# Shaping a minibinder for a Streptomyces endonuclease/exonuclease/phosphatase family protein

A site made of β-strands and loops poses two chemical problems. Its backbone needs hydrogen-bond partners, while its mixture of greasy, aromatic and charged side chains needs neighbours of suitable shape and polarity. Here the site belongs to an endonuclease/exonuclease/phosphatase family protein from Streptomyces, and the binder is a 64-residue protein with three strands and a helix. All structures and binding effects below are model predictions, so experiments might show something different.

Target sequence: MKHDSPCVEGQPERAGTAIIVKGGIQDARTYPTTQPWTGLQAPFHCATAPYWDNIRLCNVHASWLGINPDHPTWDYRDDQFAEIKAVVDQFPRTVFGGDFNAKSPDAPDNAHAWVWPQGLYSQGPGTEGYQECDQTGTPRTGRPTHGSGVKIDYLFSSETRRWCAVADSVYSDHHVVIESVAVD

Starting binder: MSLEVESFSSDGKNSEEAREFFRTFLKEILEKYGIDESNVFINKYSRADGKYTVNFLIIVLESD

In silico complex, binder last:
Amino acid sequence: MKHDSPCVEGQPERAGTAIIVKGGIQDARTYPTTQPWTGLQAPFHCATAPYWDNIRLCNVHASWLGINPDHPTWDYRDDQFAEIKAVVDQFPRTVFGGDFNAKSPDAPDNAHAWVWPQGLYSQGPGTEGYQECDQTGTPRTGRPTHGSGVKIDYLFSSETRRWCAVADSVYSDHHVVIESVAVD
Amino acid sequence: MSLEVESFSSDGKNSEEAREFFRTFLKEILEKYGIDESNVFINKYSRADGKYTVNFLIIVLESD
């Protein structure tokens, strides 16, 4: 659990997500997702990389179970993941990912696997969905991405994966997920 | 031709530490990969829970 940070009284809290592309970006856009309350709490944004054959790159920071303390059993992730899928399915070529704040669908004892919509997380060749960076074969799981020992960070791709790495970071309680994809 | 996509999350810092980390880390990434600030899309927002969170998506050219 992250420690609470004191805020400067009278100033709004700041948070940020970024997409950084060597070679430039076009058509940068934030897409709507179901929010736990007024404001942007679960960002979903994308940019096109023209130098990389117009691949569409997206970054996600989804909610977690219990994010709304007044409604601790409300889960916003099924709506958010469905909304993300509906957007990325429109892109001919895409890599998208980030912090989905959810265990993988096939993680042991995952009582909330149902938040993952059909056809997002690939279940093998010839099925609808995107291969995840650390996915080997059909099981929808991989190495932990958080210091607590769970996988909650993902990279999905419509492109051919060349390799995937999960690396420690001295700057974060999350691991870095790194995917090399072929772009012709 | 291939690209590397990196997903990075950082949380749990107080507001001052998180702001300084974001500024320093972004500058280091841009310098390391030779990326101009005009090629960066940053989405900033307010959180009601009093936390500061930064996610990155980093694209690195890699020749075959």
């Amino acid at each position: 659990m992250k420690h609470d940070s004191p805020c400067v009284e009278g100033q709004p809290e700041r948070a940020g997500t970024a997409i950084i592309v060597k070679g430039g970006i076009q058509d940068a856009r934030t897409y709507p997702t179901t929010q736990p309350w007024t404001g942007l709490q679960a960002p979903f944004h994308c940019a096109t990389a023209p130098y990389w054959d117009n691949i569409r790159l997206c970054n996600v920071h989804a909610s977690w179970l219990g994010i709304n303390p007044d409604h601790p059993t409300w889960d916003y992730r099924d709506d958010q993941f469905a909304e993300i899928k509906a957007v990325v399915d429109q892109f001919p070529r895409t890599v998208f990912g980030g912090d989905f704040n959810a265990k993988s669908p096939d993680a042991p004892d995952n009582a909330h696997a149902w938040v993952w919509p059909q056809g997002l997380y690939s279940q093998g060749p010839g099925t609808e969905g995107y291969q995840e960076c650390d996915q080997t074969g059909t099981p929808r799981t991989g190495r932990p991405t958080h210091g607590s020992g769970v996988k909650i960070d993902y990279l999905f791709s419509s492109e051919t994966r060349r390799w995937c790495a999960v690396a420690d970071s001295v700057y974060s309680d999350h691991h870095v997920v790194i995917e090399s994809v072929a772009v012709d | 031709m291939s690209l590397e996509v990196e997903s990075f999350s950082s949380d749990g810092k107080n507001s001052e530490e998180a702001r300084e980390f974001f500024r320093t880390f972004l500058k280091e990434i841009l310098e390391k990969y030779g990326i101009d600030e005009s090629n960066v899309f940053i989405n900033k927002y307010s959180r009601a829970d009093g936390k500061y969170t930064v996610n990155f998506l980093i694209i690195v050219l890699e020749s075959d």

Each design is made from the best design so far and compared with it. Substitutions always refer to the binder.

## Strand 3, its preceding loop and the helix

What does Y52K+L57F do? Binder Tyr52, in a loop, grazes target Arg14, while Leu57 on strand 3 lightly touches target Ala18, Ile20 and Leu155.

Result: Predicted binding is essentially unchanged, and the starting design stays. The pose shifts, with Phe57 against target Asn59, Gly97, Gly98, Leu155 and Val177, and Lys52 just reaching target Tyr171. Binder Tyr45 loses its hydrogen bond to target His61, so gains and losses may cancel.

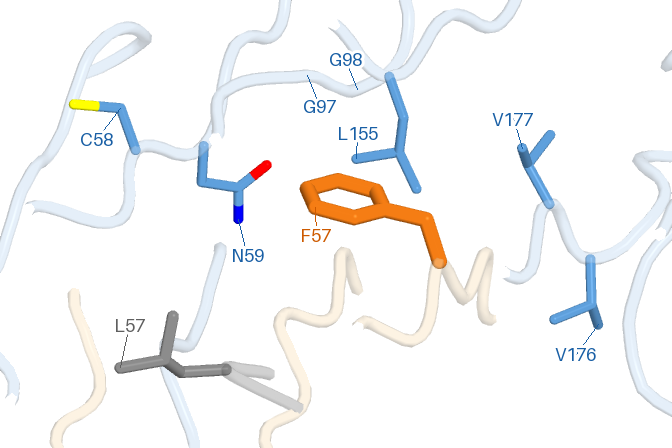
L57F near target Asn59, Gly98 and Leu155, with the old binder laid onto the new pose, the old side chain gray, the new one orange and target residues blue. Dashes in these pictures mark polar contacts in a single prediction; a bond that most other predictions lack is treated as absent in the text.

Can the helix take a charge through L30D? Binder Leu30 makes only glancing contact with target Ile20.

Result: The design is level by the score and is not kept. Asp30 has no stable target contact, which suggests a peripheral position, although new backbone hydrogen bonds appear elsewhere.

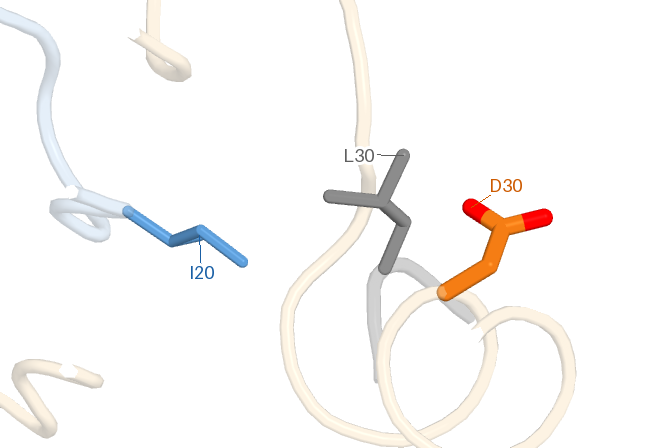
L30D beside target Ile20.

What about an aspartate on strand 3, I59D? Binder Ile59 brushes target Ile20 and Leu57.

Result: There is no clear predicted gain or loss, so Ile59 stays. Asp59 rests against target Val21 and forms a backbone hydrogen bond with target Ile20, a bond that requires no particular side chain.

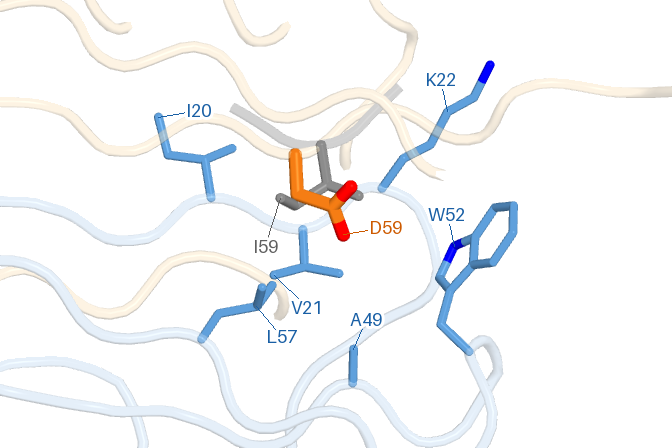
I59D among target Ile20, Val21 and Leu57.

How does the loop respond to K51R+Y52Q? Binder Lys51 and Tyr52 only skim target Glu13 and Arg14, respectively.

Result: Predicted binding stays about the same, and neither substitution is kept. In a shifted pose, Arg51 finds no lasting partner and Gln52 grazes target Glu13, Arg14 and Ala15. Both positions seem too loosely engaged to matter much.

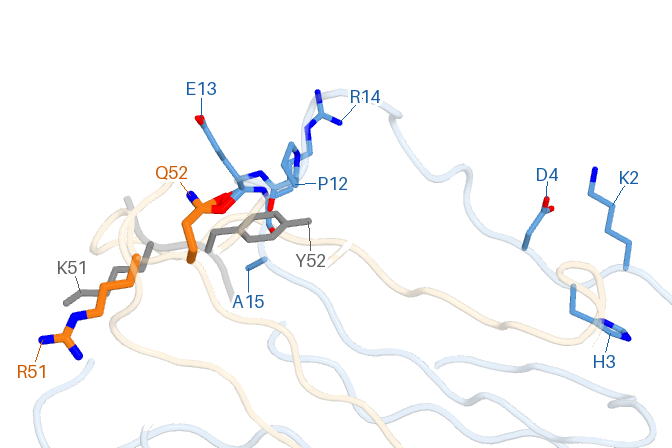
K51R+Y52Q near target Glu13, Arg14 and Ala15.

## Strand 2 and the ends of the chain

What follows from the larger side chains of K44R+Y52W? Binder Lys44, on strand 2, lightly touches target Ala15 and Gly16, and Tyr52 grazes target Arg14.

Result: Predicted binding is effectively unchanged, and the pair is dropped. The pose moves, Arg44 forms a salt bridge with target Glu13, and Trp52 lies against target Arg14. The salt bridge may only repay the cost of stripping water from its charges.

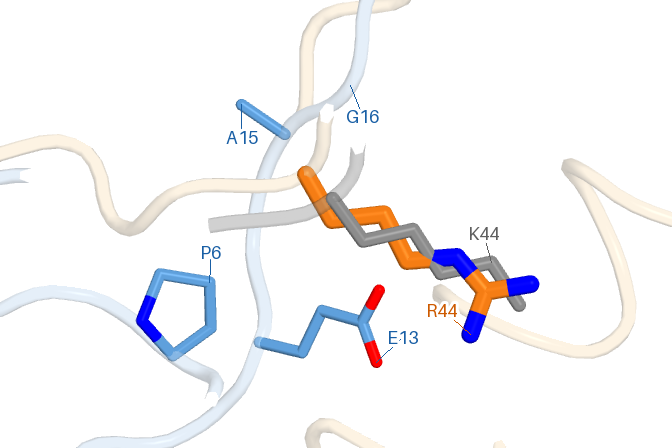
K44R near target Glu13, Ala15 and Gly16.

How does E4W+Y45T fare? Binder Glu4, on strand 1, leans on target Trp163. Tyr45, on strand 2, contacts target Ala15, Gly16, Leu40, Gln41 and Pro43 and hydrogen-bonds to target His61.

Result: The design is expected to bind about as well as the start, which is retained. Trp4 skims target Lys22 and Gly23, and Thr45 has only a backbone hydrogen bond with target Gly16. The contacts do not explain why losing so much packing is tolerated.

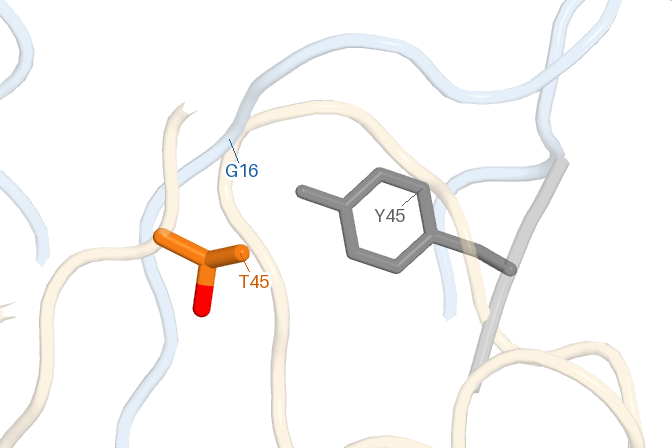
Y45T beside target Gly16, with the old binder laid onto the new pose.

Does shortening an acid with E62D matter? Binder Glu62, on strand 3, hydrogen-bonds to target Ser180.

Result: Predicted binding is about unchanged, so Glu62 stays. Asp62 loses that bond and just reaches target Trp52. The shifted pose adds packing at binder Glu4, Phe41 and Lys44, which may compensate.

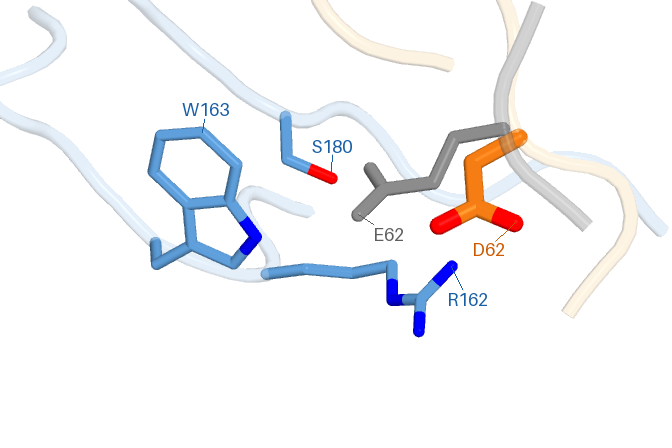
E62D near target Arg162, Trp163 and Ser180.

What happens when K44L+Y45F makes strand 2 greasier? Binder Lys44 brushes target Ala15 and Gly16, while Tyr45 has its broad packing and its hydrogen bond to target His61.

Result: The two designs are comparable by the score, and the start stands. In a new pose, Leu44 meets target Ala18 and Ile20, and Phe45 meets target Thr17, Val60, His61 and Asp99. One set of contacts apparently replaces another of similar worth.

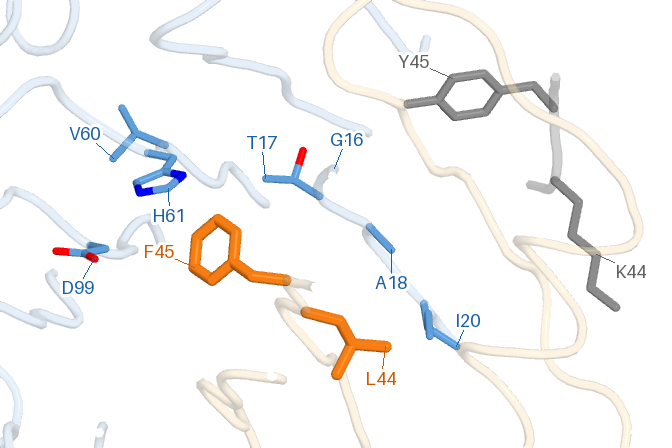
K44L+Y45F near target Thr17, Ala18, Ile20 and His61, with the old binder laid onto the new pose.

## Along strand 1

What does an aromatic ring do in S7F? Binder Ser7 sits against target Leu155 and pairs its backbone with target Val177.

Result: Predicted binding is stronger, and S7F is carried forward. The pose adjusts, and Phe7 keeps both interactions while reaching target Gly98, Asp99 and Asp153. The ring probably fills space that serine leaves empty, helped by glycine's lack of a side chain.

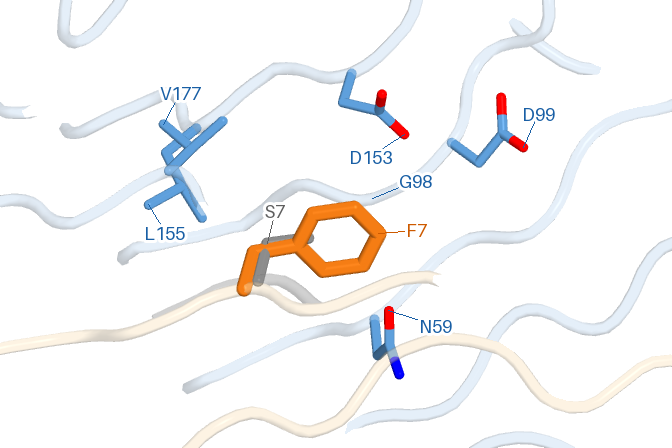
S7F among target Gly98, Asp99, Asp153 and Leu155.

How do the β-branched residues of L3I+N39T compare? Binder Leu3 contacts target Trp52 and Val181, while Asn39, in a loop, touches target Gly24 and pairs its backbone with target Val21.

Result: Predicted binding is much the same, and neither is adopted. Ile3 adds contacts with target Ile55 and Val183, and Thr39 does what asparagine does. This greasy patch seems to accept either leucine or isoleucine.

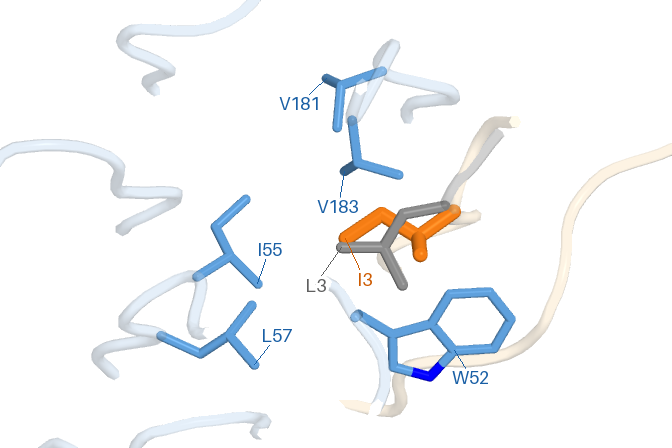
L3I among target Trp52, Ile55, Val181 and Val183.

What comes of F7Y+R19L? Binder Phe7 lies against target Gly98, Asp99, Asp153 and Leu155, whereas Arg19, on the helix, has no persistent target contact.

Result: Predicted binding is reduced, so both are discarded. Tyr7 keeps the packing and adds hydrogen bonds to target Asp153 and the backbone of target Asp99, while Leu19 finds no partner. Binder Asn39 loses its backbone bond with target Val21. Burying the hydroxyl may cost more than its bonds return, but R19L could also be responsible.

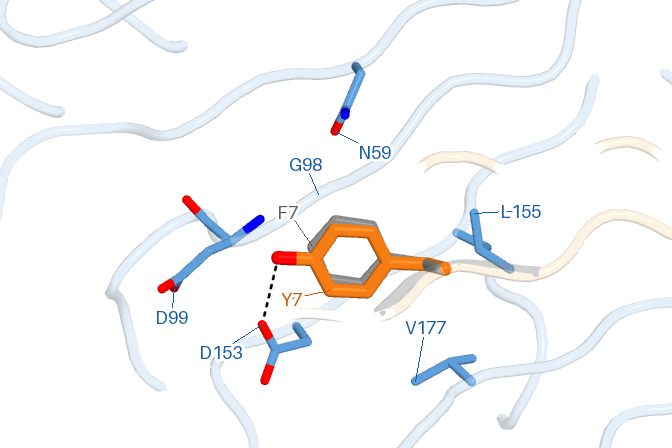
F7Y near target Asp99, Asp153 and Leu155.

What do the added charges of M1R+G34D bring? Binder Met1 rests on target Trp52 and pairs its backbone with target Val183. Gly34, in a binder loop, makes no regular contact.

Result: This is a predicted gain, and both substitutions join S7F. Arg1 preserves methionine's interactions and hydrogen-bonds to the backbone of target Tyr51, while Asp34 just reaches target Lys22. The new bond or the attraction between opposite charges may help, but their shares cannot be separated.

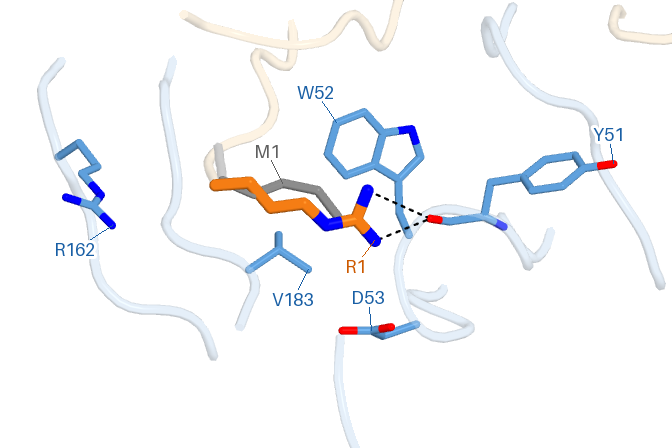
M1R near target Tyr51, Trp52, Asp53 and Val183.

## The helix, its following loop and strand 3

How does a bulky loop residue fare in S38Y? Binder Ser38 has only slight contact with target Met1 and Ile25.

Result: The design is expected to be a weaker binder, and Ser38 stays. Tyr38 settles against target Ile20, but binder Tyr33, Asn39 and Phe41 lose backbone hydrogen bonds to target Lys22, Val21 and Ile19. Making room for the ring probably disturbs the neighbouring strand pairing.

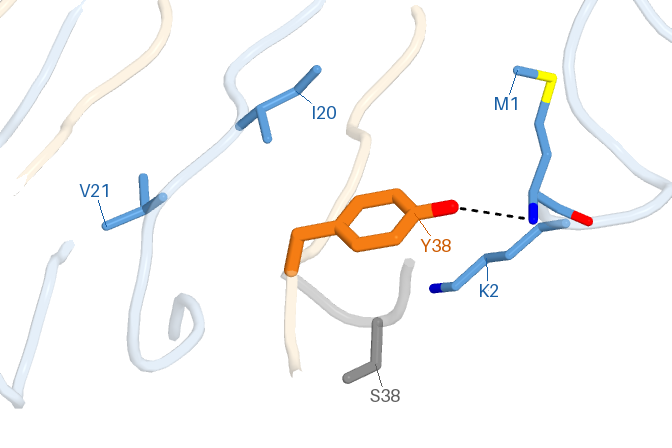
S38Y near target Met1, Ile20 and Val21, with the old binder laid onto the new pose.

And a tyrosine on strand 3, N55Y? Binder Asn55 hydrogen-bonds to the backbone of target Gly16.

Result: Predicted binding is far stronger, making this the best design so far. Tyr55 covers target Ala15 and Gly16 and hydrogen-bonds to target Glu13. Binder Ser15 and Arg19 also gain hydrogen bonds to target Arg14 and Glu13. The small alanine and glycine likely offer an open surface that suits a flat ring.

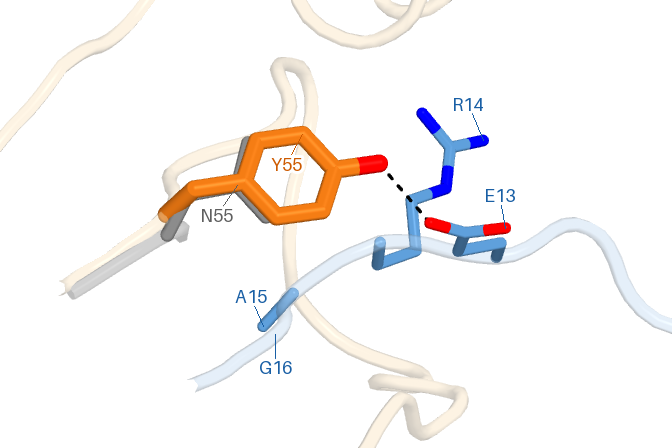
N55Y beside target Glu13, Arg14, Ala15 and Gly16.

What is the effect of F22E on the helix? Binder Phe22 presses against target Ala18.

Result: Predicted binding is weaker, so Phe22 remains. Glu22 holds no target contact, binder Leu26 loses target Ile20, and the hydrogen bonds from binder Ser15 and Arg19 disappear. A charge at this nonpolar contact may unseat the helix.

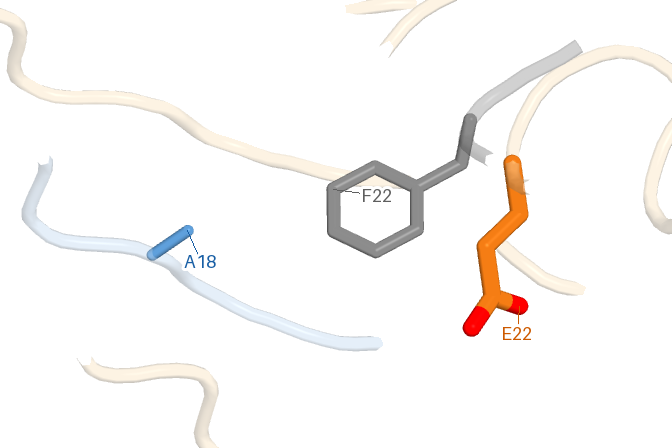
F22E beside target Ala18.

How does exchanging one hydrophobic residue for another, F56I, turn out? Binder Phe56 lies against target His61 and Asp99, and its backbone bonds to target Gly16, Ala18 and Asn59.

Result: The predicted loss is large, and Phe56 is retained. Ile56 keeps the backbone bonds and the contact with target His61 but no longer reaches target Asp99. Binder Phe22 also loses target Ala18. The ring's reach and flat shape appear to matter beyond greasiness alone.

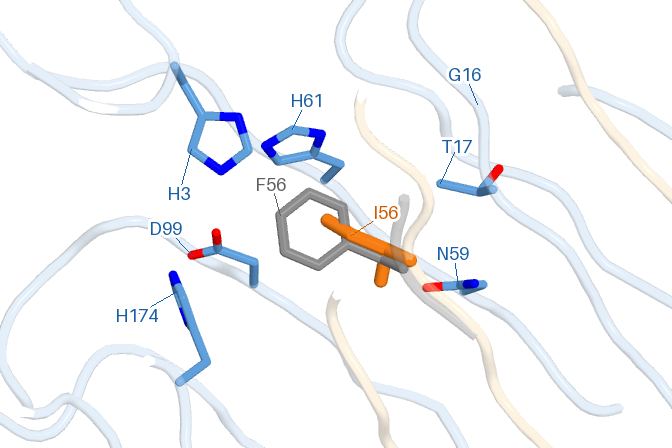
F56I among target Asn59, His61 and Asp99.

## Across the three strands

What does S10F+N43V change? Binder Ser10, on strand 1, grazes target Tyr171 and Ser172. Asn43, on strand 2, touches target His45, pairs its backbone with target Thr17 and hydrogen-bonds to the backbone of target Ala42.

Result: Predicted binding is improved, and both are kept. Phe10 lies against target Tyr171, while Val43 gives up the bond to target Ala42, keeps the other contacts and adds target Asp4. Extra nonpolar packing at either position may explain the gain, which comes despite lost hydrogen bonds from binder Ser9, Ser15 and Arg19.

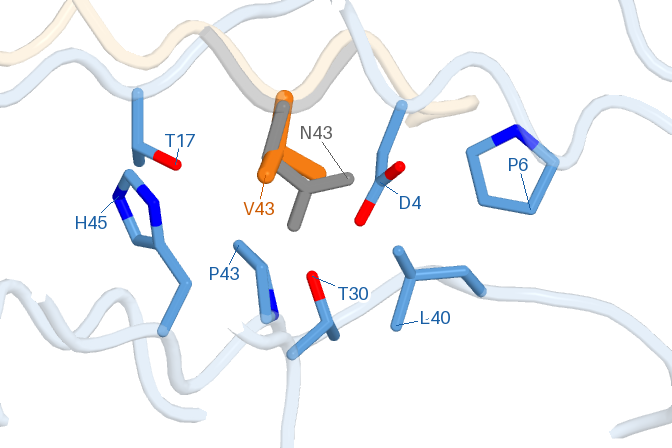
N43V near target Asp4, Thr17 and His45.

What happens with the smaller side chains of Y55N+E62D? Binder Tyr55 covers target Ala15 and Gly16, and Glu62 now rests on target Trp52.

Result: The design is inferior by the score and is set aside. Asn55 forms backbone bonds with target Gly16 and Ala18 and a hydrogen bond to target His61, but lacks the ring's packing. Asp62 only brushes target Trp52. Since E62D alone is neutral in the starting design and N55Y alone gives a large predicted gain, losing the ring is the likelier cause.

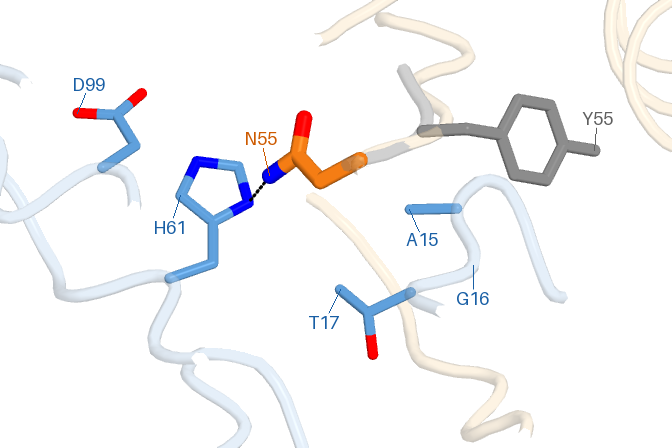
Y55N near target Ala15, Gly16 and His61.

## What this target wants from a binder

The best design overall carries M1R+S7F+S10F+G34D+N43V+N55Y. Its predicted binding is far stronger than that of the start, and its interface is modelled with confidence.

Final binder: RSLEVEFFSFDGKNSEEAREFFRTFLKEILEKYDIDESNVFIVKYSRADGKYTVYFLIIVLESD

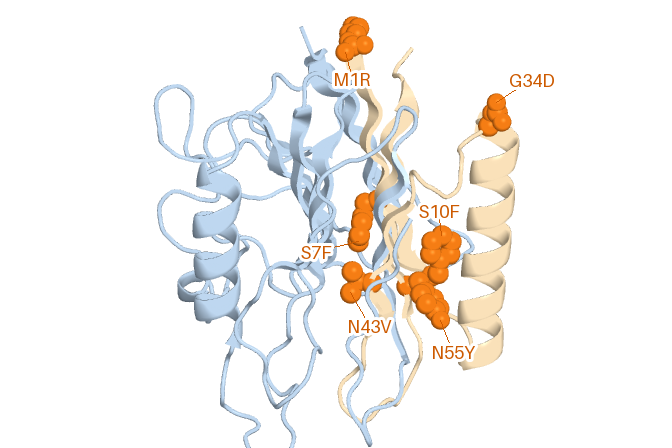
The whole final complex, with the target pale blue, the binder pale orange and the side chains that differ from the start as orange spheres.

The predictions favor a framework of backbone pairing. Binder strand 1 runs along target Val177 to Val183, while strands 2 and 3 bond to the target stretch from Arg14 to Lys22.

On that framework, they favor aromatic rings at particular binder positions. Single substitutions support Tyr55 over target Ala15 and Gly16, Phe56 against target His61 and Asp99, Phe7 beside target Gly98 and Leu155, and Phe22 on target Ala18, with the largest effects at positions 55 and 56. Two further changes are supported only as pairs: charged Arg1 and Asp34, near target Asp53 and Lys22, and nonpolar Phe10 and Val43, against target Tyr171 and His45.

The predictions argue against glutamate at binder position 22, isoleucine at 56, asparagine at 55, a bulky ring at 38 and the combination F7Y+R19L. They are largely indifferent to the substitutions tried at positions such as 30, 44, 52 and 59. Extra hydrogen bonds or salt bridges are an unreliable guide on their own, and predicted binding benefits most from a well-fitted ring that leaves the strand pairing intact.